# A nanobody against a charged loop of a nitroreductase

An extended, highly charged loop offers a binder little hydrophobic surface, and its polar groups must trade water for new partners. This site on a putative NAD(P)H nitroreductase from Diaphorobacter posed that problem, with a leucine set among lysine, arginine and glutamate side chains.

Target sequence: MSAEQALGLMQTRRTVRPRNMTGPGPDAEQLEAILNAAAHAPDHGRVQPWRLIQVPPKARDALAQTFVDALLEREPDASEEQLLRAREKAHRSPELLLIVAVRGDDAAFAESCTAAGCALQNMLLAATALGFASGLTSGGSLQSASLRRFFRISESEHAICFLSLGTLAERGQKLRGERPCTSEYLSVLNTVDIPVGCAA

Starting nanobody: QVQLVESGGGLVQAGGSLRLSCAASGSISSLYAMGWYRQAPGKQRDFLAVIFSSGTTFYADSVKGRFTISRDNAKNTAYLQMNSLKVEDTAVYYCAARLSKGSGDDYWGQGTQVTVSS

Co-folded model of the target and the binder:
Amino acid sequence: MSAEQALGLMQTRRTVRPRNMTGPGPDAEQLEAILNAAAHAPDHGRVQPWRLIQVPPKARDALAQTFVDALLEREPDASEEQLLRAREKAHRSPELLLIVAVRGDDAAFAESCTAAGCALQNMLLAATALGFASGLTSGGSLQSASLRRFFRISESEHAICFLSLGTLAERGQKLRGERPCTSEYLSVLNTVDIPVGCAA
Amino acid sequence: QVQLVESGGGLVQAGGSLRLSCAASGSISSLYAMGWYRQAPGKQRDFLAVIFSSGTTFYADSVKGRFTISRDNAKNTAYLQMNSLKVEDTAVYYCAARLSKGSGDDYWGQGTQVTVSS
């Protein structure tokens, strides 16, 4: 694989919202290839501080009710329309996974989130290479008691986001946004004033 | 409110060139992005290229090096220069535009036919 091909894949990948996906999702072999990409992500100390939970088709109705319950926990007077929309979220993408990371203290959690992010990005690139639409979603429901109970998320764990996979629907044929240039996020450290005693 | 009109399509022999134009008109206070797609019969609409108001561009791998997108901000017009055309490039070509960065909706033209004969 050439550098041009690898860099082109990263440039091609874009976020697709689950509402803009349709079937089919990846078949079993394609999904395995996508999931295996996570194993090649960097992981400080090789602790694998994250795990994936697949939501099978038979669990989607129960997940829909979980989203409704989560909404009611924070908005007890949510309208019928809001409840219907919450329920619909569980059925939008052909393939749905949750990534959960080890919490720990702030420093450990920062490392866990970094490892999870690298794993997620590898899976997004693999999905893109196989011709699938992909996207990450989160929201107020992720930290709800109902969602933690449904996914059996332990007190030592934190739900990071959902990964959705599918086929790009016609309604999702939208112009992509402009990517930032390096000057928007890169600065060069000024070392002129660094104190002499910083050798440790 | 905003209308996009494609022009410059037609019949061309393989190896030839065409230049497509897309003029945007109507109530335009900003024009964040303009782009080109194509759709062959029975196929899904495929992204080709996009150009932003900054002048930054992005191309699909299938047309990189053969197609060049440009824009004239004063005329609210985008262009697609298509070189080294192949029979596989035969399709209806659509222009799309996004007025502002935060907009959720794009405007689309009605399309212009490009036919590449061997």
């Amino acid at each position: 694989m050439s550098a041009e091909q690898a860099l082109g894949l990263m440039q091609t990948r874009r976020t697709v919202r689950p509402r803009n996906m349709t079937g089919p999702g990846p078949d079993a072999e394609q999904l395995e290839a996508i999931l295996n990409a996570a194993a090649h992500a960097p992981d400080h100390g090789r602790v694998q501080p994250w795990r994936l939970i697949q939501v099978p088709p038979k669990a989607r109705d129960a997940l829909a009710q979980t989203f409704v319950d989560a909404l009611l926990e924070r908005e007890p007077d949510a309208s019928e329309e809001q409840l219907l929309r919450a329920r619909e979220k569980a059925h939008r993408s052909p393939e749905l996974l949750l990534i959960v990371a080890v919490r720990g203290d702030d420093a450990a959690f920062a490392e866990s989130c970094t490892a999870a992010g690298c794993a997620l990005q590898n899976m997004l690139l693999a999905a893109t290479a196989l011709g699938f639409a992909s996207g990450l979603t989160s929201g107020g429901s992720l930290q709800s008691a109902s969602l933690r109970r449904f996914f059996r998320i332990s007190e030592s764990e934190h739900a990071i986001c959902f990964l959705s996979l599918g086929t790009l629907a016609e309604r999702g044929q939208k112009l992509r946004g402009e990517r930032p240039c390096t000057s928007e996020y890169l600065s060069v450290l000024n070392t002129v004033d660094i104190p002499v005693g910083c050798a440790a | 409110q905003v209308q996009l009109v494609e022009s410059g399509g037609g019949l061309v022999q393989a190896g030839g060139s065409l230049r497509l134009s897309c003029a945007a008109s109507g109530s335009i206070s900003s024009l964040y992005a303009m782009g080109w797609y194509r759709q062959a019969p029975g196929k899904q609409r495929d992204f080709l290229a996009v150009i932003f108001s900054s002048g930054t561009t992005f191309y699909a791998d299938s047309v990189k090096g053969r197609f060049t997108i440009s824009r004239d901000n004063a005329k609210n017009t985008a262009y697609l220069q298509m070189n080294s055309l192949k029979v596989e490039d035969t399709a209806v070509y659509y222009c799309a535009a996004r007025l502002s960065k935060g907009s959720g909706d794009d405007y689309w033209g009605q399309g212009t036919q490009v036919t590449v004969s061997s």

Every structure and effect described here came from computation, not measurement. Numbering is sequential along each chain and follows no antibody scheme.

In the starting design, the first incumbent, binder residues Y37, V50, A96, R98 and D106 surrounded target L175. The binder's F52 lay along target R176 to E178, while its Y32, S54 and T56 hydrogen-bonded to target E178.

## A to R at position 33, A to S at position 97

With A to R at position 33 (CDR1) and A to S at position 97 (CDR3), predicted binding was far weaker. Both alanines had only grazed target L175, and the variant could not be placed reliably. Arginine may have crowded the loop, but neither mutation was isolated.

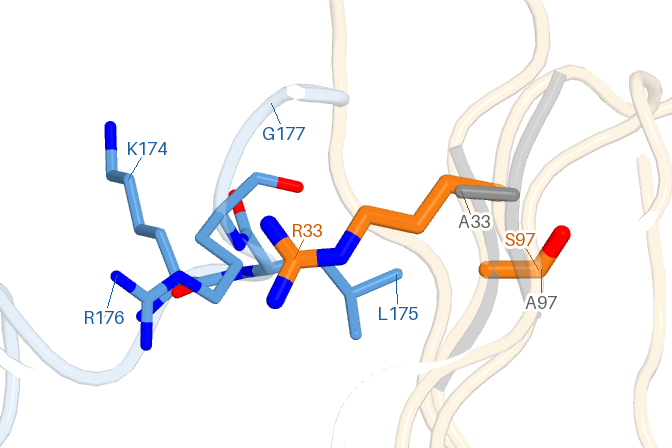
Binder mutations A to R at 33 and A to S at 97 overlaid on the incumbent's pose near target K174 to G177, with old side chains gray, new ones orange and target residues blue. Dashes in these pictures mark polar contacts in a single prediction; the discussion ignores those that don't recur across predictions.

## G to K at position 35, F to L at position 58

G to K at position 35 (CDR1) with F to L at position 58 (CDR2) was predicted to weaken binding greatly. Binder G35 had sat at the edge of target L175, and F58 against target Q11, T12 and R176. No dependable pose emerged, so crowding by lysine and lost aromatic packing both remained possible causes.

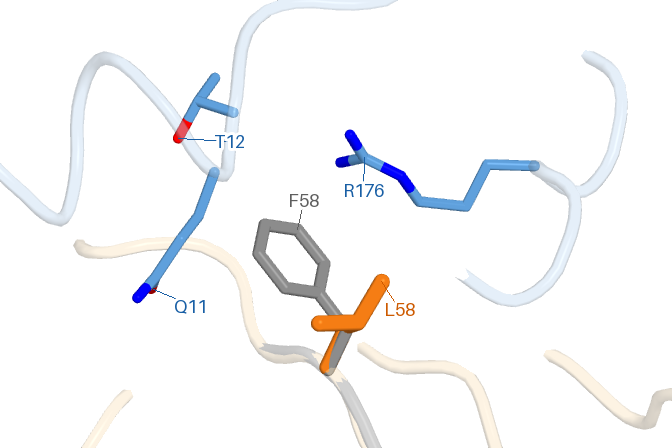
F to L at binder position 58, overlaid on the incumbent's pose beside target Q11, T12 and R176.

## A to Q at position 33

A to Q at position 33 alone made the modelled interaction much weaker, leaving no trustworthy pose. Like the arginine variant, it suggested that alanine's light contact with target L175 marked a space too small for a long side chain.

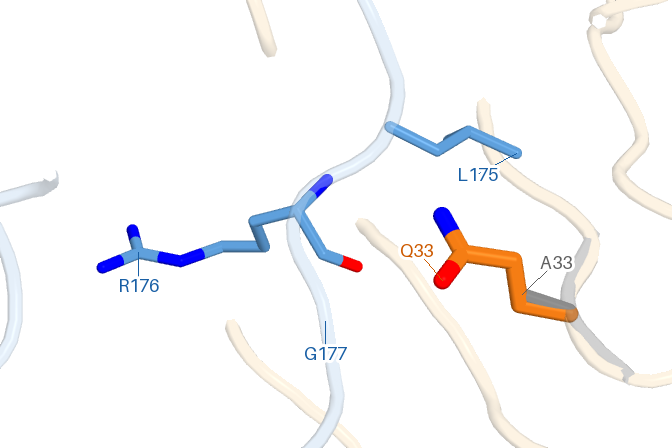
A to Q at binder position 33, overlaid on the incumbent's pose beside target L175 to G177.

## G to L at position 35

The variant with G to L at position 35 was predicted to bind far more weakly. A hydrophobic neighbour might seem to suit target L175, but the complex became uncertain, as it had with lysine. Glycine probably left room that the target's leucine needed.

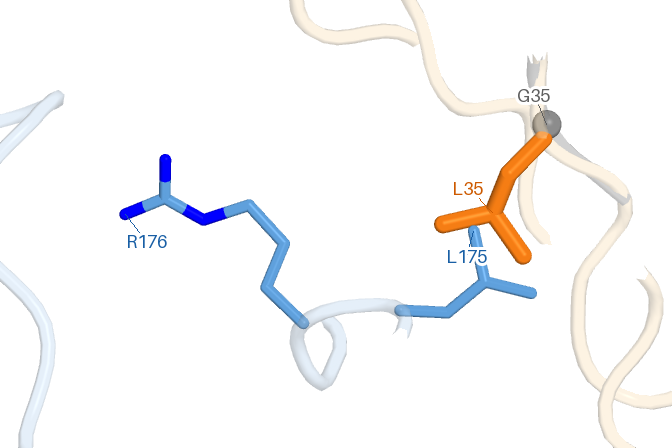
G to L at binder position 35, overlaid on the incumbent's pose beside target L175 and R176.

## V to Y at position 50, R to I at position 98

Predicted binding fell sharply with V to Y at position 50 (CDR2) and R to I at position 98 (CDR3). Binder V50 had rested against target L175 and R176, while R98 hydrogen-bonded to the L175 backbone. Tyrosine is bulkier and an isoleucine side chain cannot donate that bond, but without a reliable pose either explanation was conjecture.

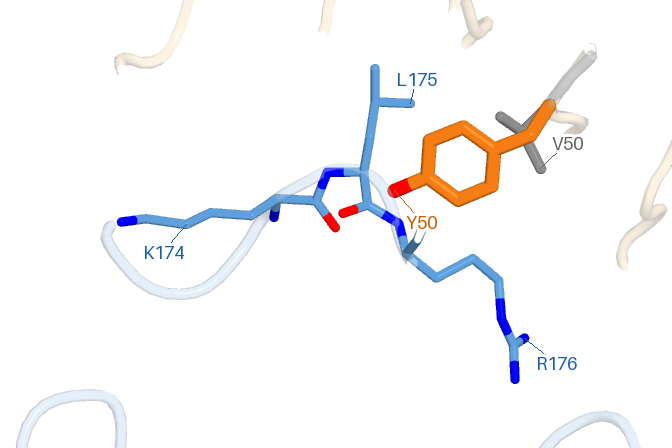
V to Y at binder position 50, overlaid on the incumbent's pose beside target K174 to R176.

## Y to M at position 32

Y to M at position 32 (CDR1) was predicted to weaken binding severely. The tyrosine had hydrogen-bonded to the backbone of target E178. Methionine gave no credible pose, suggesting that the hydroxyl, the ring or both mattered.

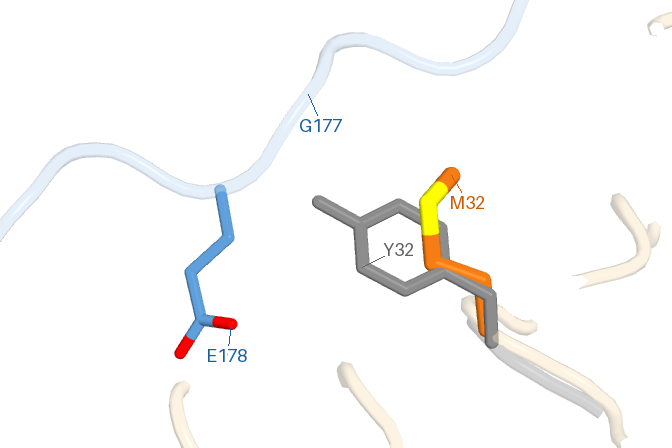
Y to M at binder position 32, overlaid on the incumbent's pose beside target G177 and E178.

## V to W at position 50, R to Q at position 98

The modelled interaction got far weaker with V to W at position 50 and R to Q at position 98. Both original residues had flanked target L175, and the variant's placement was uncertain. Tryptophan may have overfilled the pocket, or glutamine may have fallen short of the target backbone.

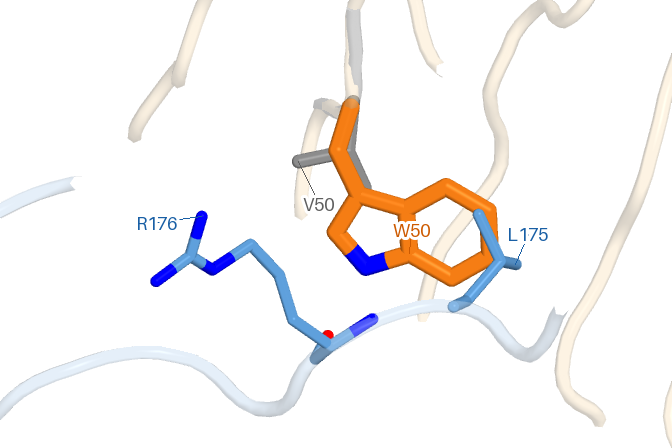
V to W at binder position 50, overlaid on the incumbent's pose beside target L175 and R176.

## T to R at position 56, G to D at position 104

With T to R at position 56 (CDR2) and G to D at position 104 (CDR3), the variant was predicted to bind more tightly and became the incumbent. Where threonine had hydrogen-bonded to target E178, arginine formed a salt bridge, lay against E178 and C181, and hydrogen-bonded to the target's R179 backbone. Glycine had scarcely reached target K174, whereas aspartate paired with its charge. Binder F58 lost contact with target T12. Complementary charges plausibly explained the gain, though the share of each mutation was unknown.

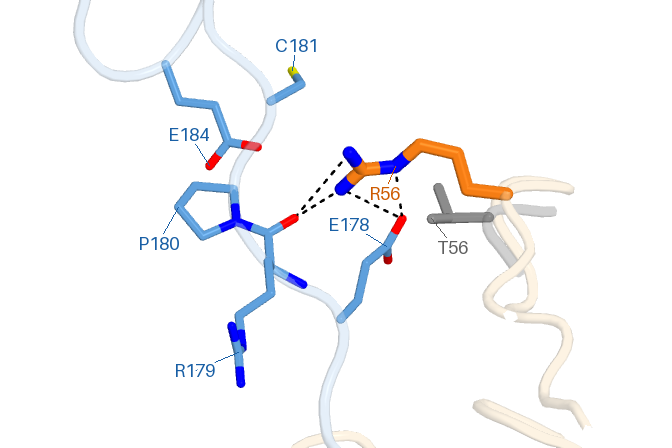
T to R at binder position 56, with target E178 to C181 and E184.

## Y to Q at position 32, S to I at position 54

Y to Q at position 32 with S to I at position 54 (CDR2) left predicted binding much weaker. Both original side chains had hydrogen-bonded to target E178, and no reliable pose remained. Losing the tyrosine had already proved costly with methionine, so isoleucine's part was unclear.

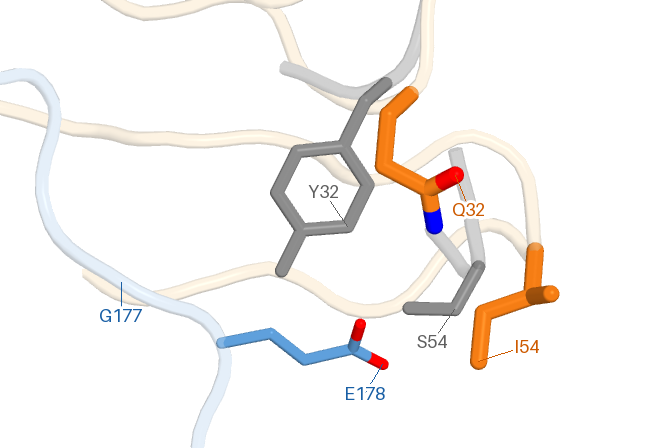
Y to Q at binder position 32 and S to I at 54, with target G177 and E178.

## F to M at position 52

F to M at position 52 (CDR2) was enough to weaken the modelled interaction drastically. The ring had covered target R176, G177 and E178, where glycine leaves the backbone accessible. The variant could not be positioned with confidence, perhaps because flexible methionine lacks that flat face.

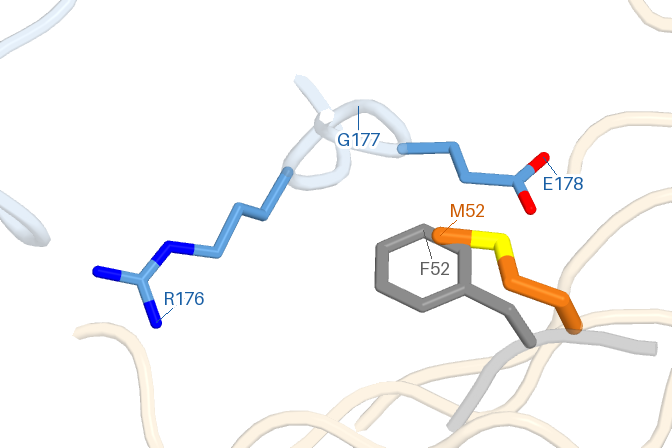
F to M at binder position 52, with target R176 to E178.

## R to K at position 56, R to F at position 98

Far weaker binding was predicted for R to K at position 56 with R to F at position 98. The arginines had hydrogen-bonded to the backbone of target R179 and L175, respectively. Lysine kept the charge whereas phenylalanine lost all side-chain hydrogen bonding, but there was no dependable pose to separate their effects.

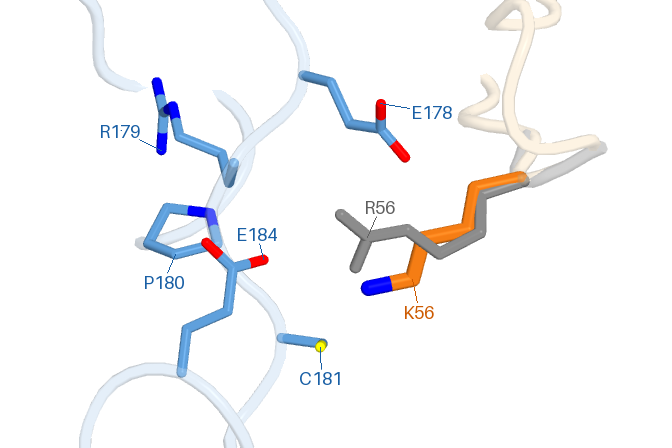
R to K at binder position 56, overlaid on the incumbent's pose beside target E178 to C181 and E184.

## R to K at position 56, F to R at position 58

R to K at position 56 with F to R at position 58 was predicted to weaken binding. Lysine retained the bonds to target E178 and R179 and added a salt bridge to E184, but lost C181. Binder R58 hydrogen-bonded to the backbone of target Q11 and G177, yet brought its charge close to target R176 and R179. Repulsion may have outweighed the new bonds, and binder R98 also lost its hydrogen bond to target L175.

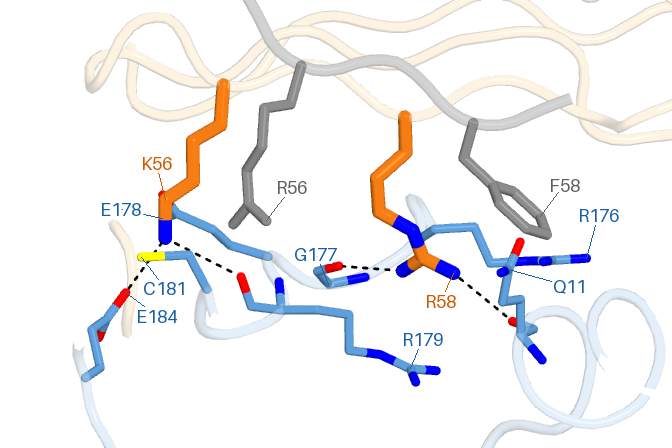
R to K at binder position 56 and F to R at 58, with target Q11, R176 to R179, C181 and E184.

## G to I at position 35, R to T at position 56

The variant carrying G to I at position 35 and R to T at position 56 was predicted to bind much more weakly, and its pose was unresolved. Restoring threonine removed the charge that had paired with target E178, while isoleucine may have crowded target L175, as suspected for leucine.

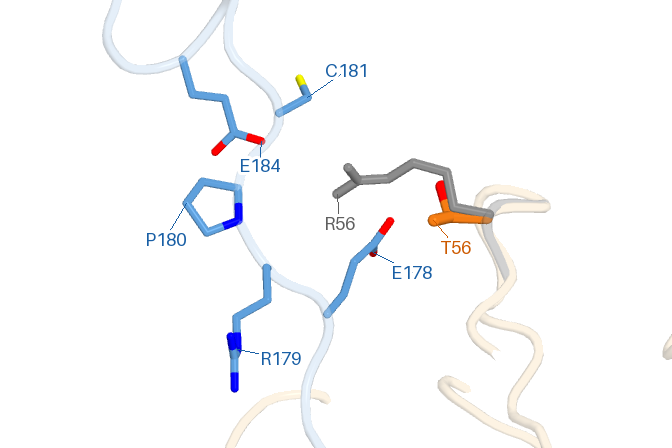
R to T at binder position 56, overlaid on the incumbent's pose beside target E178 to C181 and E184.

## S to H at position 54, F to Q at position 58

S to H at position 54 and F to Q at position 58 together made the modelled interaction weaker. Histidine preserved the hydrogen bond to target E178. Glutamine gave up the ring's contacts with target Q11 and R176 and bonded to the R179 backbone instead. Binder F52 also lost target R176, so poorer packing there was a plausible cause.

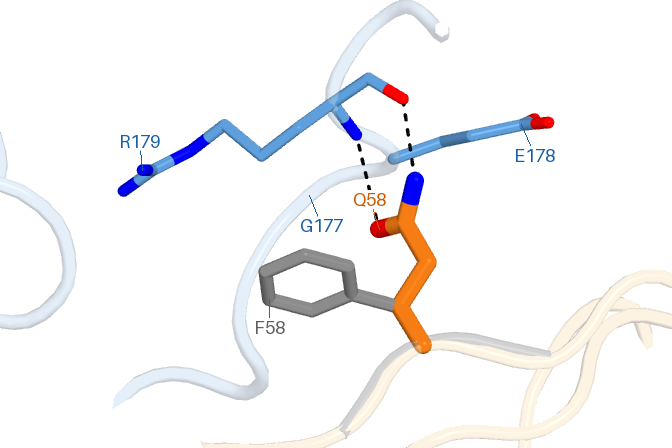
F to Q at binder position 58, with the incumbent overlaid on the variant's pose beside target G177 to R179.

## D to N at position 106

D to N at position 106 (CDR3) was predicted to strengthen binding and was carried forward. Aspartate had touched target L175 and hydrogen-bonded to its backbone. Asparagine kept that bond, reached the backbone of target Q173 and shifted its packing to K174, probably helped by an amide that both donates and accepts hydrogen bonds. Target K174 also gained packing from binder D104 and a salt bridge with binder D105, while losing its backbone bond to binder Y37.

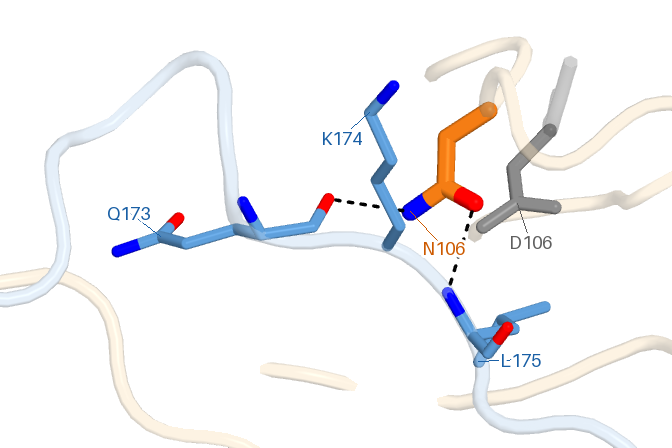
D to N at binder position 106, with target Q173 to L175.

## What this target wants from a binder

The best design combined T to R at position 56, G to D at position 104 and D to N at position 106. It had a confidently modelled interface and was predicted to bind far more tightly than the start.

Final nanobody: QVQLVESGGGLVQAGGSLRLSCAASGSISSLYAMGWYRQAPGKQRDFLAVIFSSGRTFYADSVKGRFTISRDNAKNTAYLQMNSLKVEDTAVYYCAARLSKGSDDNYWGQGTQVTVSS

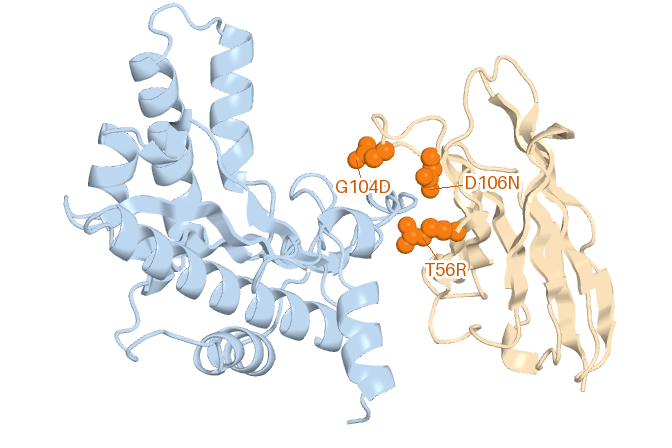
The whole final complex, with the target pale blue, the binder pale orange and side chains that differ from the start as orange spheres.

The predictions favored a pocket for target L175 lined by binder Y37, V50, A96 and R98, with small residues at binder positions 33 and 35. They also favored keeping the binder's aromatic Y32, F52 and F58 along target R176 to E178. Around this core, the preferred design matched local charge: binder R56 met target E178, with S54 bonding alongside, and binder D104 and D105 met target K174, with D104 also reaching target R17. A neutral amide at binder position 106 suited the target's exposed backbone.

The predictions argued against enlarging binder positions 33 and 35, replacing the rings at 32 and 52, and probably placing positive charge at 58. Large aromatics at 50 and replacements of R98 were also disfavored, although these were only tried alongside other mutations.